Shaping a minibinder against an exported protein from Citrobacter

A lysine stood out from a helix of the target, an exported protein from Citrobacter, offering both a positive charge and a long hydrocarbon stem for a partner to rest against. The site continued past this helix, across several strands and out to their loops. The binder was a helical minibinder of 77 residues. Nothing here was measured in an experiment: all structures and binding effects were computational predictions.

Target sequence: MTTHYSVALLFSLGVSTAAYCASHEQIISLYHLLPVGSVVKCEAIMKVKSRNTTIPVHMVSRITITGRQFNHLYFDGEATYSILNVGKPYLYVSYSAIQKIEGKQRRIRLELDRKNIHVDFPGNPEMERKTHEAYYNQPVSYVAYSDITINEPPGYTVRQYSYEVAAGVIIQTCSPENV

Starting binder sequence: MSDDDSFDKLSDENKQRLAGIYFLVQVGSPELQNILSNPKLSEEEKREKLREFLSKFFKGKDLDDAVDALEDLVKSQ

The predicted pose of the binder on its target:
């Protein structure tokens, strides 16, 4: 069975209840203390294999909290992708979304606002169009799980995954950013 | 020692283009999934359709290298 990959797994301010991760209460406290306007910066180096070569893709993302209501967190996200030692970022993506807590804290529903998806692929309008189409045609609502490890506050590591969309698991190092 | 991987043969600009196309594979572009995940296509047919898709972005020898590199990326995961 071929798994259909989806990149609707946008970085979110996740909550984890895993026995080997930060407690539910610790994550809730951190999450609820981030005021509207707060920015969380995350980074990852994804090692993409190509036969005998490992391609180091550097992802930098920023999540800006734009609102809170009950168990909903509203945010704007942006991400850039580059190949280390090759050049400037080749892909910029931005979006708006809602994170809705469903029962347990590490189980969340992510909802993308299709009207606020923006893709920038410098110098390649056809790539921009195709990438935007791929995002626009993704499921706009899916369940995700976030495993958070708080190593040295305010920094933490996020492992986010979903059973509803086929996506790689990206392990990101995150911290609140001074604005 | 150089392994002459097809990705390494690409210019910096073409490496970035191919990385962008691989991102389309990962996001599940229907156009690419209809090629890569199509059980009715032989491996040769998949390669020809990938070549047709990539011809929009690469020309000449660069196209040959891009097809090889994309196949390597897809197969190495």
């Amino acid at each position: 069975m071929t798994t259909h990959y989806s990149v609707a797994l946008l970085f979110s301010l996740g909550v984890s209840t895993a026995a080997y991760c930060a407690s539910h209460e610790q994550i809730i406290s951190l999450y609820h203390l981030l005021p509207v306007g707060s920015v969380v910066k995350c980074e990852a180096i994804m090692k993409v294999k190509s036969r005998n070569t490992t391609i180091p893709v550097h992802m930098v993302s920023r999540i800006t909290i734009t609102g809170r209501q009950f168990n909903h967190l509203y945010f704007d996200g942006e991400a850039t992708y580059s190949i280390l030692n090759v050049g400037k970022p080749y892909l910029y993506v931005s979006y708006s979304a809602i994170q809705k807590i469903e029962g347990k804290q590490r189980r969340i529903r992510l909802e993308l606002d299709r009207k606020n998806i923006h893709v920038d692929f410098p110098g390649n309008p056809e790539m921009e169009r195709k990438t935007h189409e791929a995002y626009y045609n993704q499921p706009v609502s899916y369940v995700a799980y976030s495993d958070i490890t708080i190593n040295e506050p305010p920094g933490y590591t996020v492992r986010q995954y979903s059973y509803e969309v086929a996506a790689g698991v990206i392990i990101q190092t995150c911290s609140p950013e001074n604005v | 020692m150089s392994d002459d991987d097809s990705f390494d043969k690409l210019s910096d600009e073409n490496k970035q283009r191919l990385a962008g196309i691989y991102f389309l594979v990962q996001v599940g572009s229907p156009e690419l999934q209809n090629i890569l995940s199509n059980p009715k296509l032989s491996e040769e047919e998949k390669r020809e359709k990938l070549r047709e898709f990539l011809s929009k972005f690469f020309k000449g020898k660069d196209l040959d290298d891009a097809v090889d590199a994309l196949e390597d990326l897809v197969k190495s995961q």

That lysine was the target's Lys130, and the binder's second and third helices met it. The binder's first helix lay across the middle of the site, while its opening loop and fourth helix flanked the target's stretch from Lys49 to Thr53. Each trial made a swap in the running best, initially the starting design.

The Ser6Asp variant was predicted to engage the target far less strongly than the running best did. Ser6, in the binder's opening loop, had no steady target contact, yet the variant could not be placed reliably. Another negative charge may have disturbed this already acidic loop, but the contacts offered no explanation.

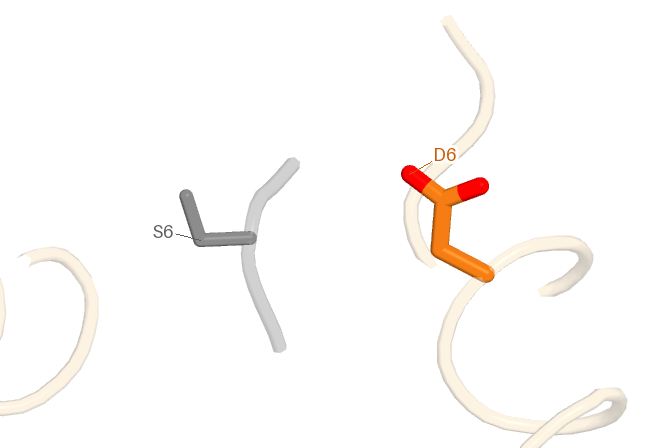
Ser6Asp on the earlier design's pose, with the old side chain gray and the new one orange; target residues, blue in these close-ups, are too distant to appear. Only one of the repeated predictions is pictured each time, with dashes for its possible hydrogen bonds; the text follows the consensus of the predictions, so the two can differ.

The Ile21His variant's predicted grip was much looser than before. Ile21, in the binder's first helix, had rested against the target's Met127, and with histidine no dependable binding arrangement emerged. A polar ring was probably a poor partner for the greasy methionine.

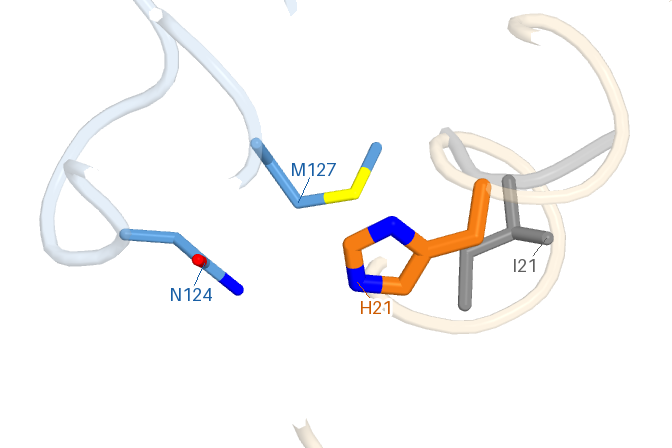
Ile21His on the earlier design's pose, with the target's Asn124 and Met127.

Lys56Met greatly reduced predicted binding. Lys56, in the binder's third helix, sat near the like charge of the target's Lys130, so removing its charge might have been expected to help. Instead the variant's placement became uncertain, which the contacts did not explain.

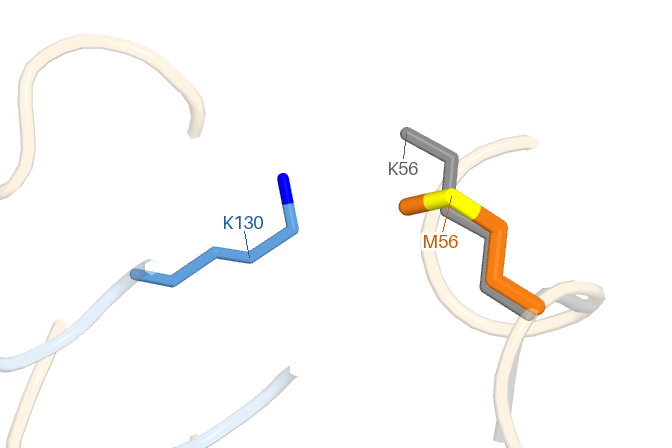
Lys56Met on the earlier design's pose, with the target's Lys130.

As far as predicted binding went, Asp72Glu was strongly detrimental. Asp72, in the binder's fourth helix, had lain against the target's Arg51, whereas glutamate only grazed Ser50 and Arg51. The binder shifted, and its Phe23 lost the target's Tyr81. The charge was unchanged, so the extra length was the likely problem.

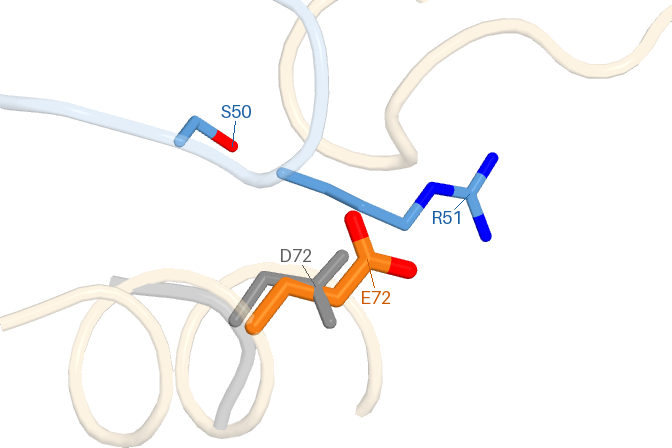
Asp72Glu, with the target's Ser50 and Arg51.

The Leu24Ala variant performed far worse than the running best in the predictions. Leu24 reached from the binder's first helix to the target's Met127, Lys130 and Thr131. Alanine gave no trustworthy complex, presumably because a lone methyl group could not cover that surface.

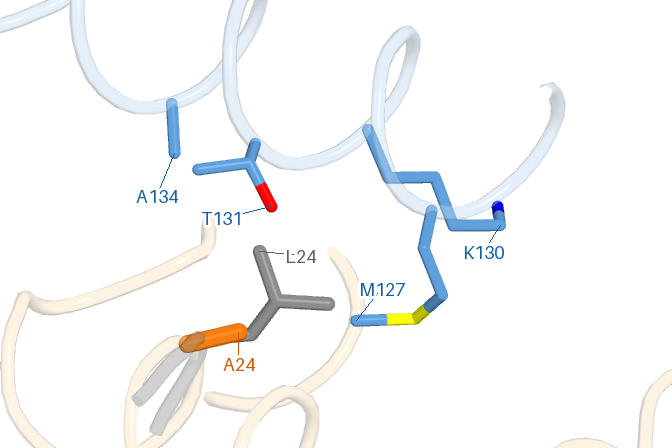
Leu24Ala on the earlier design's pose, with the target's Met127, Lys130, Thr131 and Ala134.

Phe23Met was likely a major setback for predicted binding. Phe23, also in the binder's first helix, had nestled among the target's Tyr81, Leu91, Thr131 and Tyr135. With methionine, no convincing fit was found. Both side chains are hydrophobic, which suggested that this tyrosine-lined patch favored a flat ring over a flexible chain.

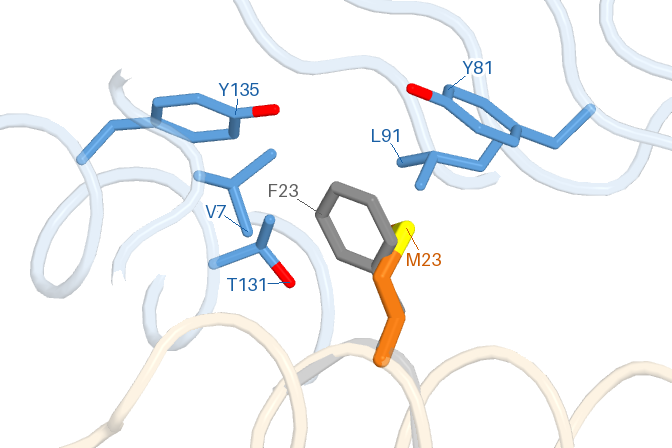
Phe23Met on the earlier design's pose, with the target's Val7, Tyr81, Leu91, Thr131 and Tyr135.

The Ser76Asn variant was predicted to engage the target more strongly than the running best did. Ser76, in the binder's fourth helix, had touched the target's Lys49 and hydrogen-bonded to the Arg51 backbone. Asparagine gave up that bond and lay against both Lys49 and Ser50.

The binder's opening loop adjusted too. Its Asp5 traded a salt bridge with the target's Arg51 and a hydrogen bond with the Thr53 side chain for hydrogen bonds to Ser50 and the Arg51 backbone, while the binder's Asp3 gained a backbone hydrogen bond to the target's Asn52. The benefit may have come from this whole rearrangement. Ser76Asn was carried forward.

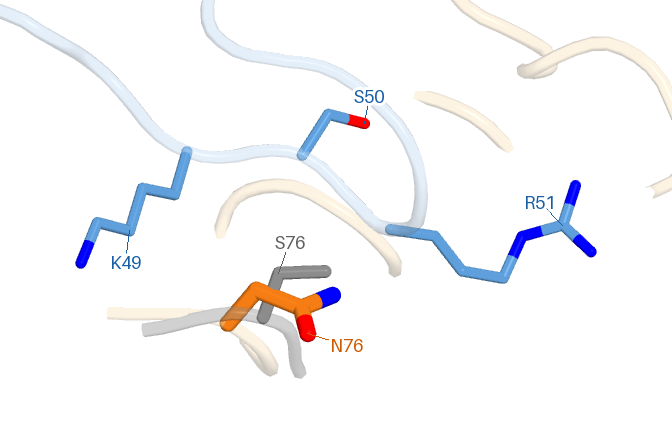
Ser76Asn, with the target's Lys49, Ser50 and Arg51.

The Phe7Leu variant's modelled grip was much looser than before. Phe7, in the binder's opening loop, had leaned on the target's Ile55, and the leucine variant could not be positioned with any certainty. Leucine kept the hydrophobic character but perhaps lacked the ring's breadth and reach.

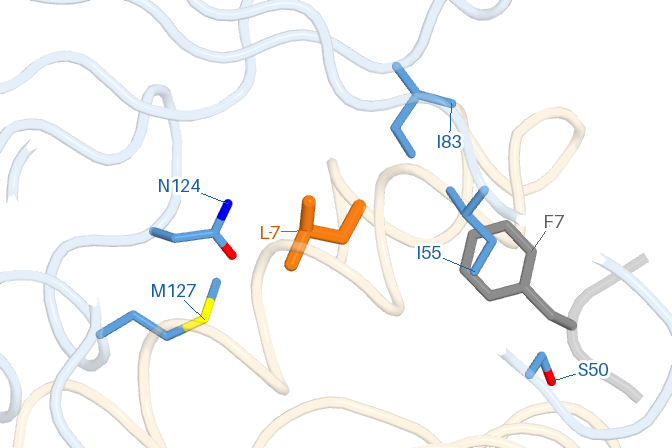
Phe7Leu on the earlier design's pose, with the target's Ser50, Ile55, Ile83, Asn124 and Met127.

Val27Ser sharply reduced predicted binding. In the running best, Val27 of the binder's first helix touched the target's Tyr135 and made a backbone hydrogen bond to Gln138. Serine left the binding arrangement unresolved. It could in principle make the same backbone bond, so the lost nonpolar surface seemed the likelier cause.

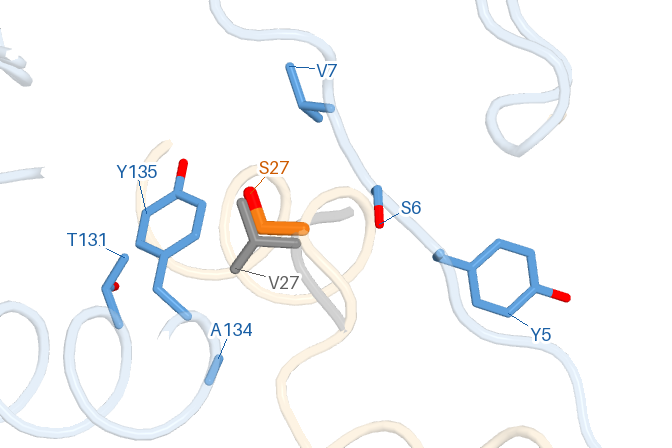
Val27Ser on the earlier design's pose, with the target's Tyr5, Ser6, Val7, Thr131, Ala134 and Tyr135.

Leu24Ala, now tried alongside Asn76, was highly detrimental to predicted binding. The binder's Leu24 had been covering the target's Lys130 and Thr131, and alanine again produced no reliable complex. The repeat strengthened the inference that this position needed bulk.

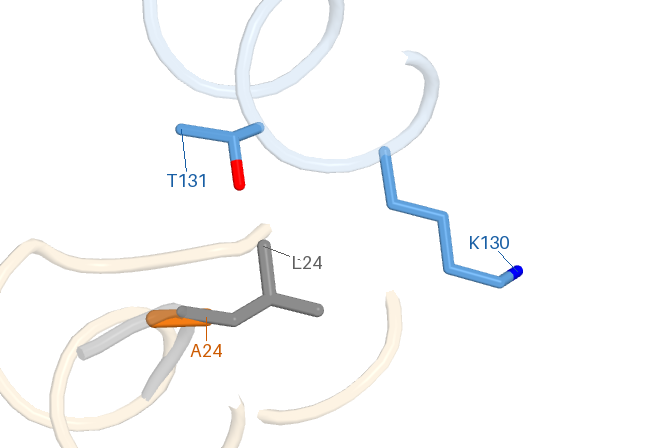
Leu24Ala on the earlier design's pose, with the target's Lys130 and Thr131.

The Phe23His variant was predicted to perform better than the running best. The binder's Phe23 had by now been touching the target's Leu91 and Thr131. Histidine kept Leu91, let go of Thr131 and reached Tyr81 and Tyr135, hydrogen-bonding to the latter. Nearby, the binder's Gln16 exchanged simple contact with the target's Val86 for a hydrogen bond to its backbone. Histidine plausibly kept the flat shape that methionine lacked while adding a polar partner for a tyrosine. Phe23His joined Ser76Asn in the running best.

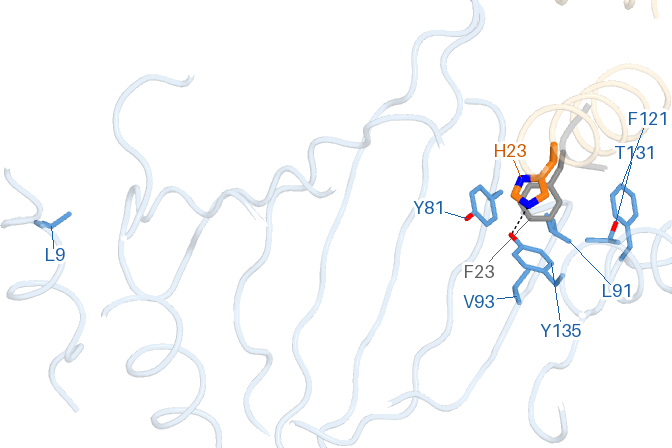
Phe23His, with the target's Leu9, Tyr81, Leu91, Val93, Phe121, Thr131 and Tyr135.

Phe57Leu was likely a wash for predicted binding. Phe57, in the binder's third helix, had spanned the target's Glu126, Met127 and Lys130, and leucine retained Glu126 and Met127. A smaller hydrophobic side chain apparently sufficed here, but the swap was not kept.

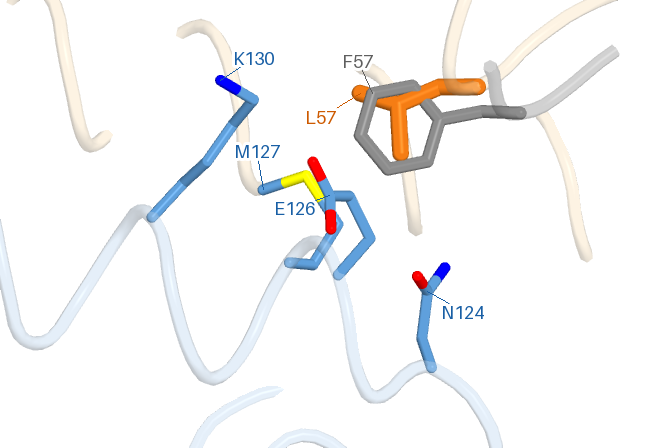
Phe57Leu, with the target's Asn124, Glu126, Met127 and Lys130.

The Glu31Asp variant was predicted to engage the target about as strongly as the running best did. Glu31, in the binder's second helix, formed a salt bridge with the target's Lys130, and aspartate preserved it. The shorter acid sat near the target's negative Glu133, and the binder's Phe53 and Phe57 lost touch with Lys130, at little apparent cost. Glu31 stayed.

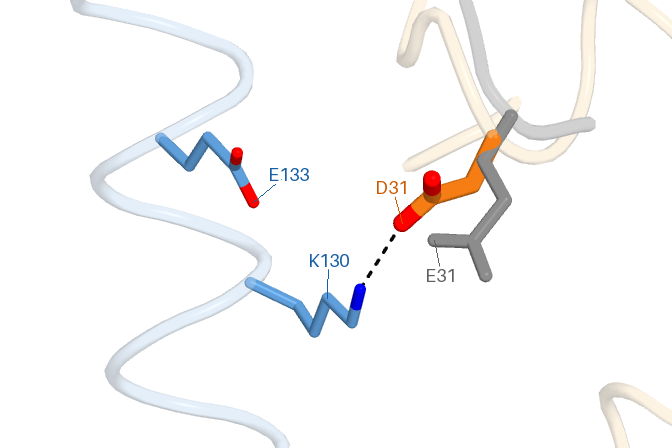
Glu31Asp, with the target's Lys130 and Glu133.

The Phe7His variant's predicted grip was looser than before. Histidine lost phenylalanine's contact with the target's Ile55 and found no steady replacement. The binder shifted, bringing its Leu10 against the target's Thr53 and its Lys15 and Leu18 against Ile55. Hydrogen bonds from the binder's Asp5 to Ser50 and the Asn52 backbone disappeared, as did the one from its Gln16 to Val86. Together with the leucine result, this suggested that position 7 needed a side chain both large and nonpolar.

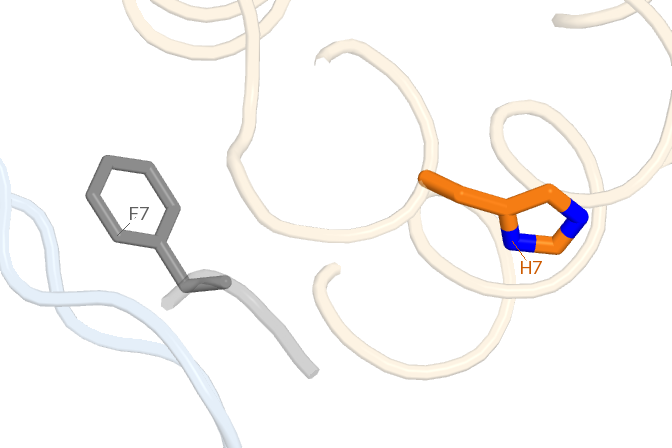
Phe7His, with the old binder laid onto the new pose and no target residue near enough to draw.

Glu31Ile greatly reduced predicted binding. The salt bridge to the target's Lys130 vanished, and isoleucine merely brushed that residue. The binder's Phe57 also lost Lys130, and its Asp5 lost the hydrogen bond to the target's Ser50. Since aspartate had been tolerated despite losing that same Phe57 contact, the negative charge was probably what mattered.

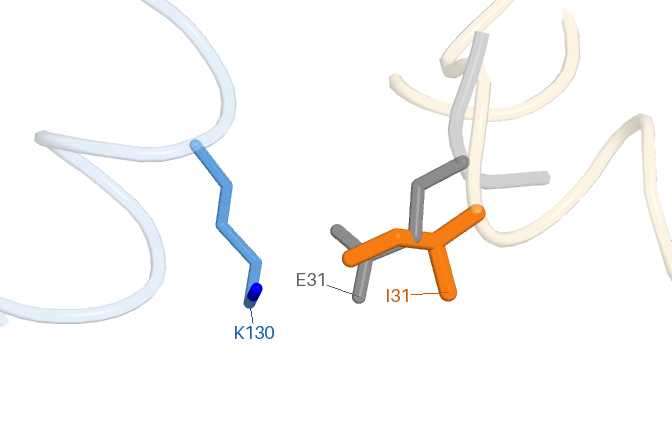
Glu31Ile, with the target's Lys130.

As far as predicted binding went, Asp72Ser was neutral. Where the binder's aspartate had rested against the target's Arg51, serine hydrogen-bonded to Ser50 and the Arg51 backbone. Read alongside the earlier glutamate, this suggested that a short polar side chain mattered more than charge. The swap was not carried forward.

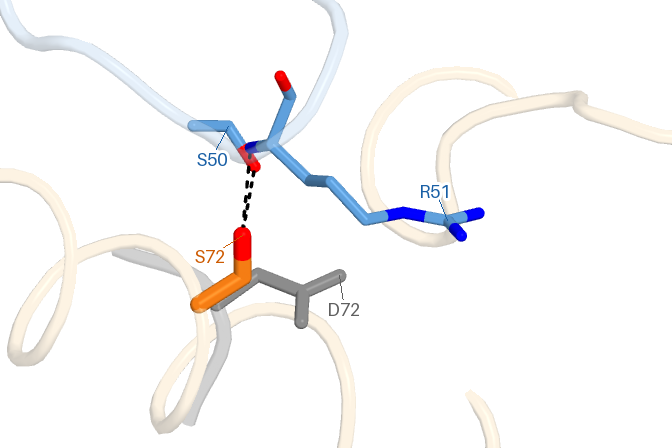
Asp72Ser, with the target's Ser50 and Arg51.

The best design overall was Ser76Asn + Phe23His. It was predicted to bind far better than the starting design, and its interface was modelled with confidence.

Final binder sequence: MSDDDSFDKLSDENKQRLAGIYHLVQVGSPELQNILSNPKLSEEEKREKLREFLSKFFKGKDLDDAVDALEDLVKNQ

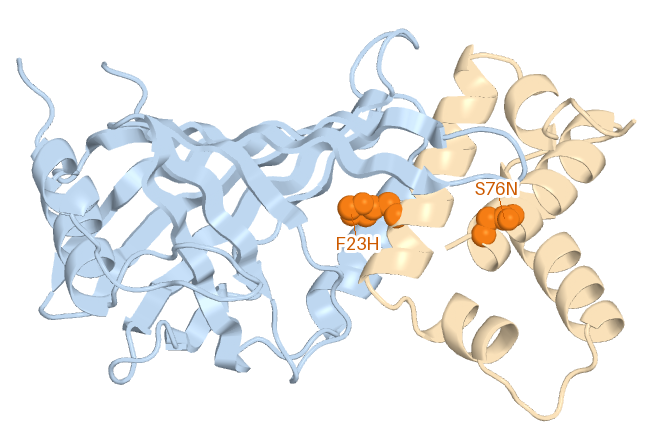
The final complex, with the target pale blue, the binder pale orange and the side chains changed by Ser76Asn + Phe23His as orange spheres.

The predictions favored a binder whose first helix set nonpolar side chains against the target: Ile21 at Met127, Leu24 across Met127, Lys130 and Thr131, and Val27 at Tyr135. Among these, binder position 23 did best with a flat ring able to hydrogen-bond to the target's Tyr135. The target's Lys130 called for an acid of either length at binder position 31, while position 57 accepted phenylalanine or leucine. Toward the other end of the site, the predictions favored phenylalanine at binder position 7 against the target's Ile55, with asparagine at 76 and a short polar residue at 72 along the target's Lys49 to Arg51.

They argued against shrinking the binder's Leu24, putting histidine at 21 or serine at 27, removing the ring at 23 or the acid at 31, lengthening Asp72, and replacing Phe7 with leucine or histidine. They also favored leaving the binder's Ser6 and Lys56 alone, although the contacts did not reveal why.